Student: The target is a stress-response A/B barrel domain-containing protein from Vibrio ishigakensis.

Target sequence: MTIQHYVLFKLNDSVPSDEVARGMLPFVAKLSGIPGVLSATFSQNGFQRDGNFDLMLQVSLQDKSALETYIAHPIHKRFSAQIQPFIETKVKFDRVMG

Starting nanobody, numbered sequentially: QVQLVESGGGLVQAGGSLRLSCAASGSIASFDSVGWYRQAPGKQRELVAVITRGGYPGYADSVEGRSTISSDNAKNTVYLQLSSLKPEDTAVYYCNAIAIDEYNGTDFDDYWGQGTQVTVSS

Folding the sequences together gives this model.
Amino acid sequence: MTIQHYVLFKLNDSVPSDEVARGMLPFVAKLSGIPGVLSATFSQNGFQRDGNFDLMLQVSLQDKSALETYIAHPIHKRFSAQIQPFIETKVKFDRVMG
Amino acid sequence: QVQLVESGGGLVQAGGSLRLSCAASGSIASFDSVGWYRQAPGKQRELVAVITRGGYPGYADSVEGRSTISSDNAKNTVYLQLSSLKPEDTAVYYCNAIAIDEYNGTDFDDYWGQGTQVTVSS
Repeated sequence: MTIQHYVLFKLNDSVPSDEVARGMLPFVAKLSGIPGVLSATFSQNGFQRDGNFDLMLQVSLQDKSALETYIAHPIHKRFSAQIQPFIETKVKFDRVMG
Repeated sequence: QVQLVESGGGLVQAGGSLRLSCAASGSIASFDSVGWYRQAPGKQRELVAVITRGGYPGYADSVEGRSTISSDNAKNTVYLQLSSLKPEDTAVYYCNAIAIDEYNGTDFDDYWGQGTQVTVSS
């Protein structure tokens, strides 16, 4: 059963979200190289609405074991370290797919 | 090939300040980000601060309010000012620079310096 892993980021007000998104592109591209990652996409929010976050990471994972490998993997840890200084808040959602 | 050279480390008493410098052999304006990581004995390397090409800084929680990162493009140097230093800040500090291909955003270079030791005595 594949896993859809979502992370929504709200960034600090002092940094433009397009600056962060552009700087994160190479780190997102490396995520697909982690064993069990089927795809990784990074998206910017499309509309200015109250309550919307700024950026979203979607990672499709082969199974729950792949999710555990992903979280511990040095590539994912480097992605997390590089974006963390710009994050005000993040929320996560894991969807199990049939 | 770009070289990054850190300087400004040393021994300092708790409560003191240091300014670390990262000098690049090429233009720092070509980097998409320049940042500082640190590694204490027995611990994993952690991000301290980063500055984007547009000049926007970001800080790890452990140094927020006690650090300032800045760039001087004319000198090809990025600075990290650390204040209110604690023994827990003792580590080797590494400069890191990321250069993304302007036309292919998935192709990039990841440069690291050799590190500078910071030791904070109680």

All structures and binding effects here are computed predictions, untested by experiment.

What happens with the binder mutations Ser33 to Leu and Tyr59 to Ser?

Tutor: Little change is expected, so the starting sequence remains the working design. In CDR1, position 33 trades a hydrogen bond to target Gln82 for packing against that residue and Gly23. Either side chain at 59 only grazes the target.

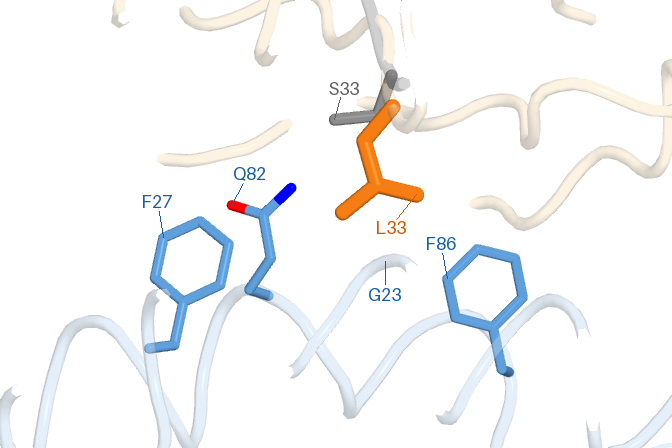
Ser33 to Leu near target Gly23 and Gln82, with the old side chain gray, the new orange and target residues blue. Here and below, any dashes link polar atoms that lie close in one sampled model; a bond that most other predictions lack is treated as absent in the text.

Student: What about Asp32 to Trp with Pro57 to Val?

Tutor: This pair is expected to hurt. Trp32 rests against target Gly23 and Gln82 but gives up aspartate's salt bridge to Arg22, while Val57 makes no lasting contact. Binder Tyr37 also loses its hydrogen bonds, suggesting that the added packing cannot repay the polar losses.

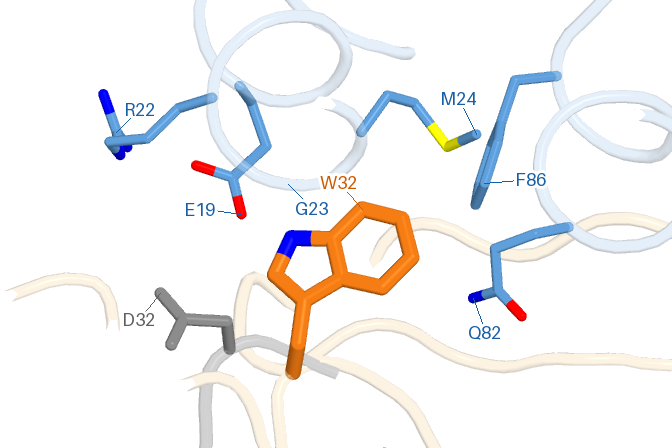
Asp32 to Trp beside target Arg22, Gly23 and Gln82.

Student: And Phe108 to Tyr with Asp110 to Gly, in CDR3?

Tutor: They are also expected to hurt. Tyr108 still meets target Pro26, but Gly110 has no carboxylate to pair with target Arg78. That loss may outweigh a new salt bridge between binder Asp101 and target Arg22.

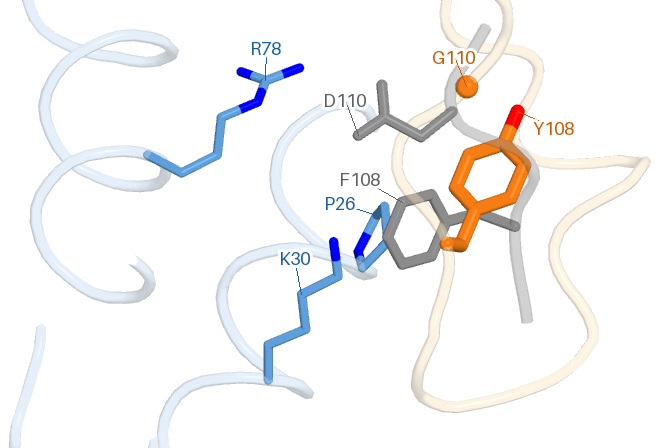
Phe108 to Tyr and Asp110 to Gly, with target Pro26, Lys30 and Arg78.

Student: How do Ile100 to Leu and Asp110 to Tyr fare?

Tutor: The prediction is that they hurt. The binder sits differently: position 100 leaves target Gly23 and Pro26 for Arg78, while Tyr110, unable to form the salt bridge, lies against target Gly33.

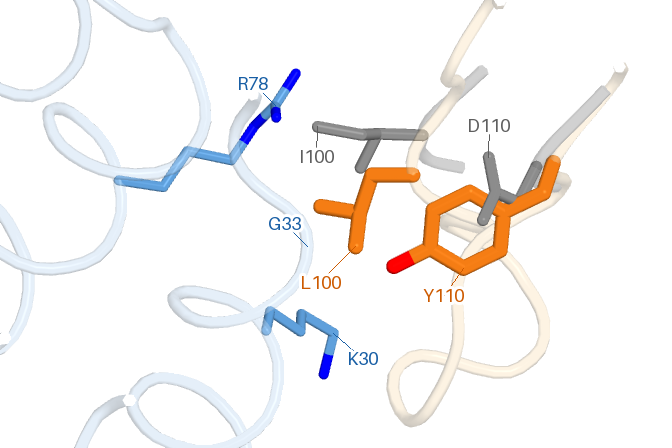
Ile100 to Leu and Asp110 to Tyr near target Gly33 and Arg78, with the old binder overlaid on the new pose.

Student: What of Tyr56 to Phe with Gly58 to Pro, in CDR2?

Tutor: They should make little difference, and neither is kept. The binder adopts another orientation, with ring 56 moving from target Val15, Pro16 and Glu19 to Gly23, Met24 and Phe86. Pro58 has no stable contact.

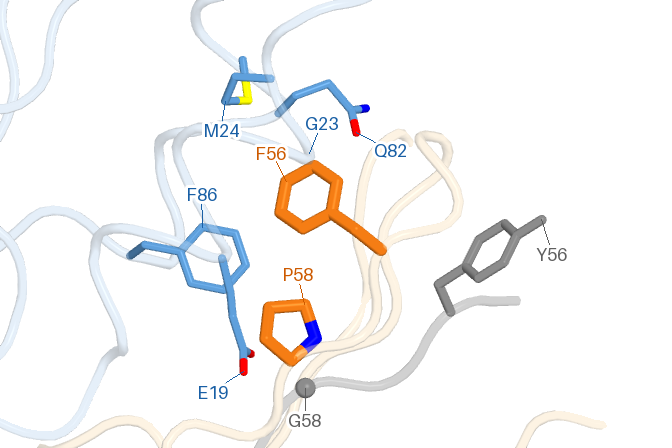
Tyr56 to Phe and Gly58 to Pro, with target Gly23, Met24 and Phe86 and the old binder overlaid on the new pose.

Student: And Gly58 to Trp alone?

Tutor: It is expected to hurt badly. Gly58 just brushes target Pro85 and Phe86, and with tryptophan no reliable complex emerges. There is probably too little room for a large ring.

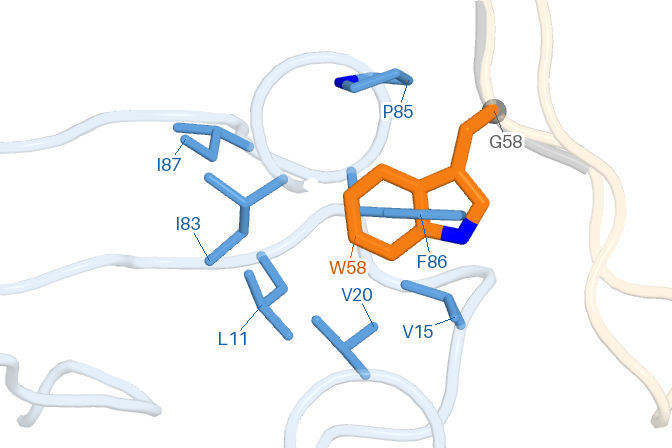
Gly58 to Trp, overlaid on the earlier pose near target Pro85 and Phe86.

Student: What follows from Tyr56 to Glu and Asn96 to Lys?

Tutor: Together they should hurt greatly. The binder cannot be placed confidently, so any explanation is inference. Glu56 would bring negative charge toward target Glu19, and Lys96 positive charge toward target Arg78, asparagine's hydrogen-bond partner.

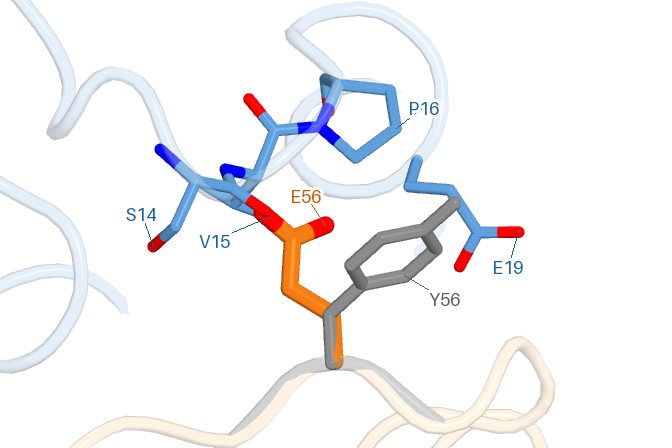
Tyr56 to Glu, overlaid on the earlier pose near target Val15, Pro16 and Glu19.

Student: How about Gly58 to Asp with Phe108 to Ile?

Tutor: This trial is expected to hurt severely, and its pose is uncertain. Aspartate may crowd target Pro85 and Phe86, while branched isoleucine may not reproduce the ring's packing against target Pro26 and Lys30.

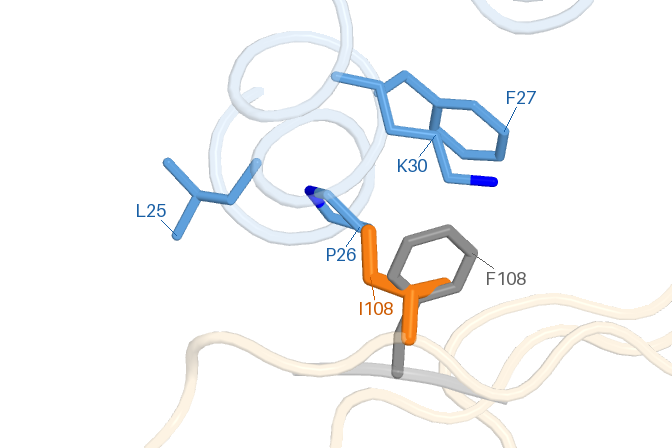
Phe108 to Ile, overlaid on the earlier pose near target Pro26 and Lys30.

Student: And Ser33 to Gln with Gly58 to Val?

Tutor: Expect them to hurt considerably. Gln33 keeps the hydrogen bond to target Gln82, and Val58 presses against target Pro85 and Phe86. However, binder Tyr37 loses its bonds to target Arg78 and Gln82, perhaps because bulk at 58 shifts the framework.

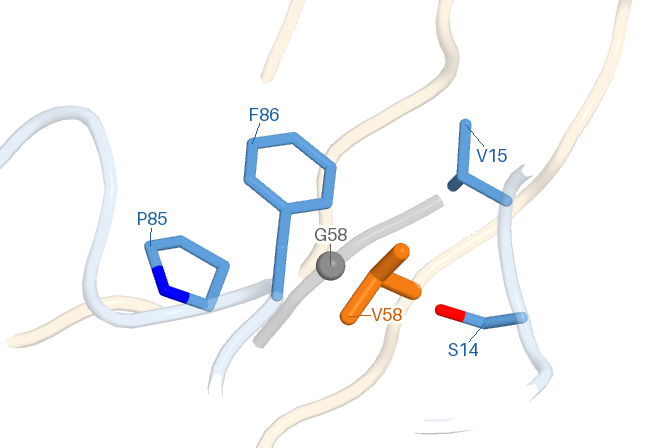
Gly58 to Val beside target Pro85 and Phe86.

Student: What does Ser33 to Phe do?

Tutor: It is expected to help, and it enters the working design. Serine's hydrogen bond gives way to a ring nestled among target Gly23, Met24, Phe27, Gln82 and Phe86. Phenylalanine seems to fill this largely nonpolar patch more completely than leucine. Binder Asp107 also gains a salt bridge to target Lys30.

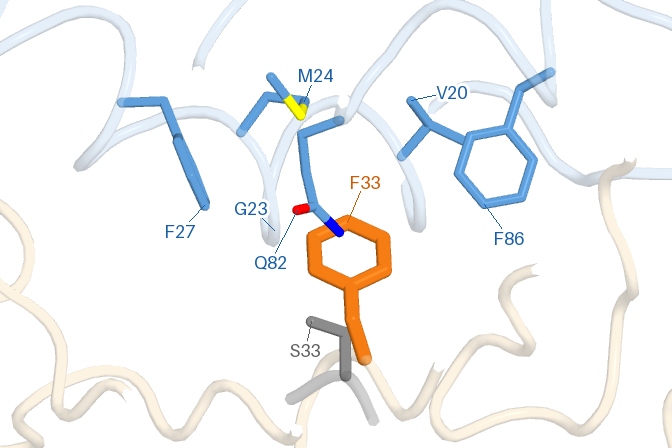
Ser33 to Phe among target Gly23, Met24, Phe27, Gln82 and Phe86.

Student: From there, what about Pro57 to Leu and Asp107 to Glu?

Tutor: The pair should help, so both carry forward. Position 57, formerly just grazing target Phe86, gains a backbone hydrogen bond to target Ser14, possibly because removing proline frees the backbone. Framework Gln44 and Leu47 gain packing against target Lys77 and Gln82, respectively. Glu107 loses the salt bridge, and neither mutation can be credited alone.

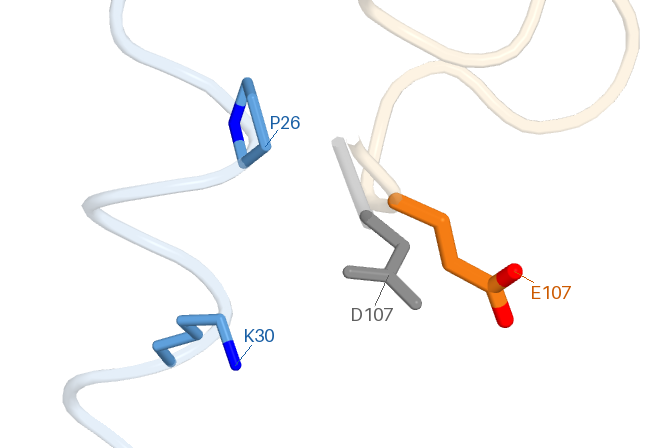
Asp107 to Glu near target Pro26 and Lys30.

Student: And Asn96 to Ile with Gly105 to Ser?

Tutor: They are expected to hurt markedly, with no dependable pose. Isoleucine's side chain cannot hydrogen-bond to target Arg78 as asparagine's does. Gly105 only skims target Leu25 and Pro26, though its flexibility could matter.

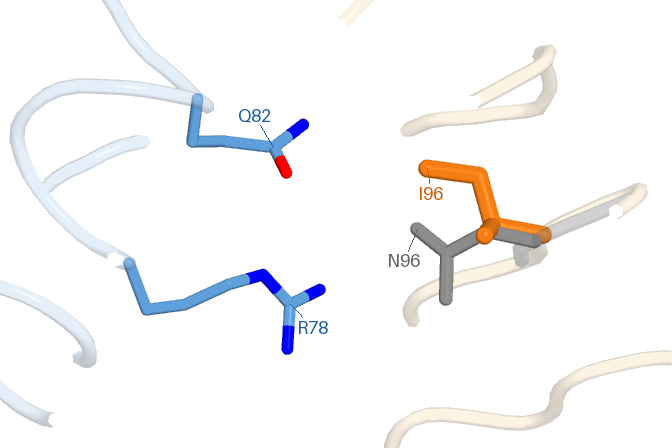
Asn96 to Ile, overlaid on the earlier pose near target Arg78 and Gln82.

Student: What comes of Gly105 to Pro with Asp110 to Glu?

Tutor: That combination is predicted to hurt. Pro105 settles against target Leu25, and Glu110 preserves the salt bridge to target Arg78, so these contacts don't explain it. Packing lost by binder Gln44 and Leu47 may contribute.

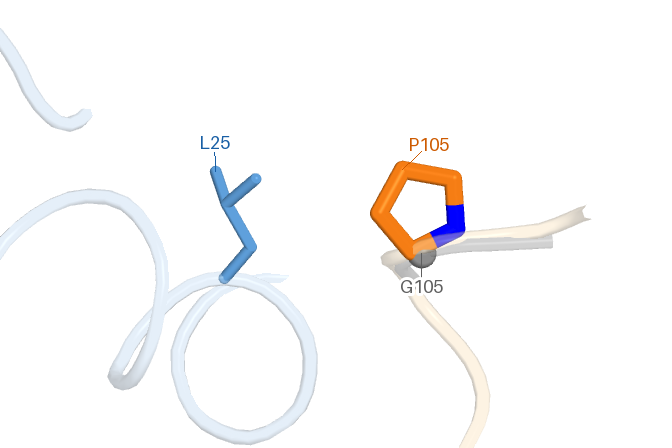
Gly105 to Pro beside target Leu25.

Student: How about Phe33 to Glu and Gly54 to Ser?

Tutor: They should hurt a great deal. No trustworthy pose emerges, but replacing the ring with a charge beside target Met24 and Phe86 is plausibly costly. Whether position 54 keeps its backbone hydrogen bond to target Glu19 is unknown.

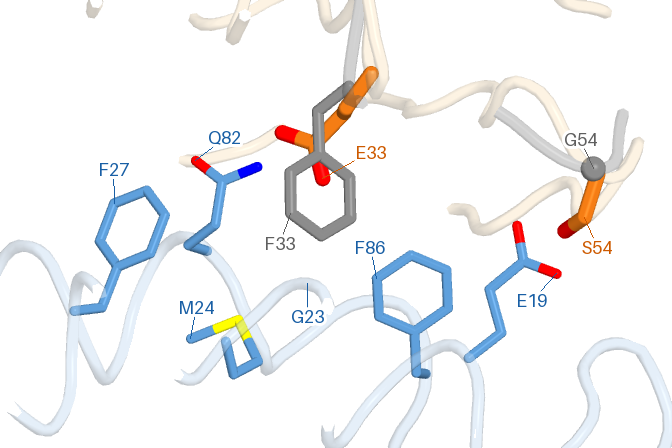
Phe33 to Glu and Gly54 to Ser, overlaid on the earlier pose near target Glu19, Met24 and Phe86.

Student: And Phe33 to Tyr with Asn96 to Glu?

Tutor: These are expected to hurt badly too. Glu96 turns a hydrogen bond with target Arg78 into a salt bridge, but Tyr33 loses touch with target Met24, and several framework contacts disappear. Burying the hydroxyl or the new charge may cost more than the bridge returns.

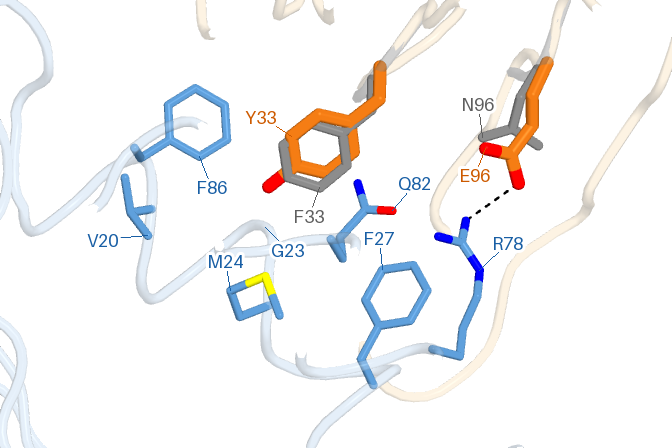
Phe33 to Tyr and Asn96 to Glu, with target Met24, Arg78 and Phe86.

Student: What if Phe33 to Tyr comes with Glu107 to Asp?

Tutor: Again it should hurt greatly, and the binder's placement is unresolved. Glu107 hardly contacts the target and earlier working designs carry aspartate there, so suspicion falls on tyrosine's hydroxyl in the nonpolar patch, though no trial isolates it.

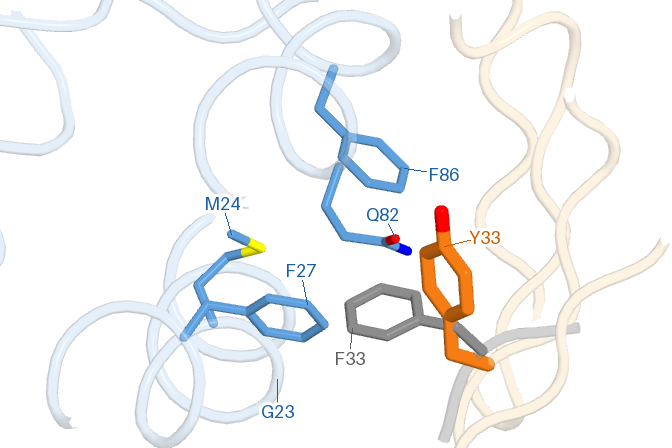
Phe33 to Tyr, overlaid on the earlier pose near target Met24, Phe27 and Phe86.

Student: What about Gly58 to Asp with Ile98 to Asn?

Tutor: The expectation is that they hurt severely, and no convincing complex forms. Aspartate may again crowd position 58, while polar asparagine would probably suit target Phe27 less well than isoleucine does.

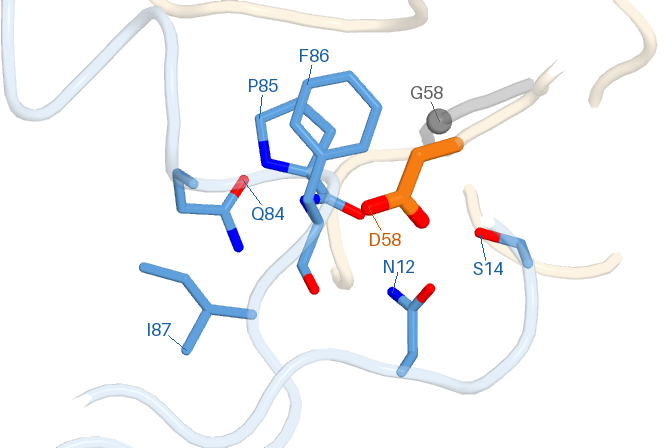
Gly58 to Asp, overlaid on the earlier pose near target Pro85 and Phe86.

Student: And Gly54 to Arg with Phe108 to Met?

Tutor: These are expected to help, and both join the working design. Arg54 keeps the backbone hydrogen bond to target Glu19 and adds salt bridges to target Asp18 and Glu19. Flexible Met108 preserves the ring's contacts with target Pro26, Phe27 and Lys30. Charge pairing is a plausible reason, but the two mutations' effects cannot be separated.

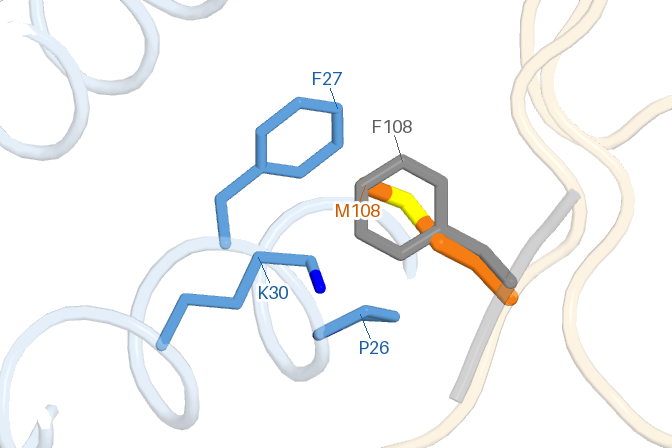
Phe108 to Met beside target Pro26, Phe27 and Lys30.

Student: Which design is best overall?

Tutor: The one combining Ser33 to Phe, Gly54 to Arg, Pro57 to Leu, Asp107 to Glu and Phe108 to Met. It is predicted to bind far better than the start, with a confidently modelled interface.

Its sequence: QVQLVESGGGLVQAGGSLRLSCAASGSIASFDFVGWYRQAPGKQRELVAVITRRGYLGYADSVEGRSTISSDNAKNTVYLQLSSLKPEDTAVYYCNAIAIDEYNGTEMDDYWGQGTQVTVSS

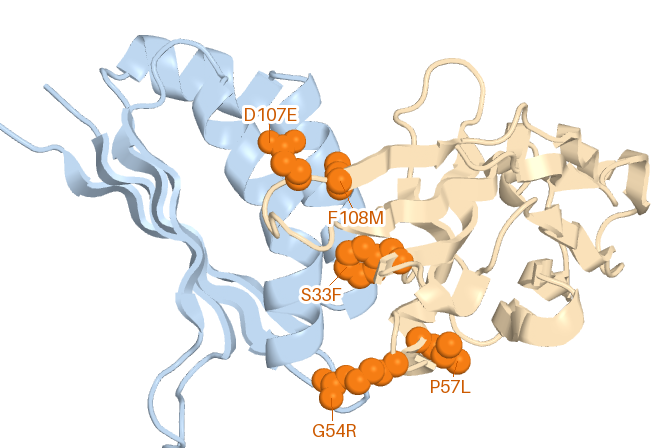
The final complex, with the target pale blue, the binder pale orange and side chains differing from the start as orange spheres.

Student: So what does this target want from a binder?

Tutor: The predictions favor a nonpolar core flanked by complementary charges. The clearest evidence supports binder Phe33 against target Gly23, Met24, Phe27 and Phe86. Hydrophobic binder residues 98, 100 and 108 cover the target helix around Pro26 and Phe27, while binder Leu47 and Val50 meet target Pro85.

Around that core, the favored design pairs binder Arg54 with target Asp18 and Glu19, binder Asp32 with target Arg22, and binder Asp110, Asn96 and Tyr37 with target Arg78. Leu57 and Glu107 are favored as a pair.

The predictions argue against charge or a ring hydroxyl at binder position 33, replacing Asn96, and removing the acids at 32 or 110, although that evidence comes from paired mutations. They also favor keeping Gly58: every replacement belongs to a much poorer design except proline, which comes with a different pose.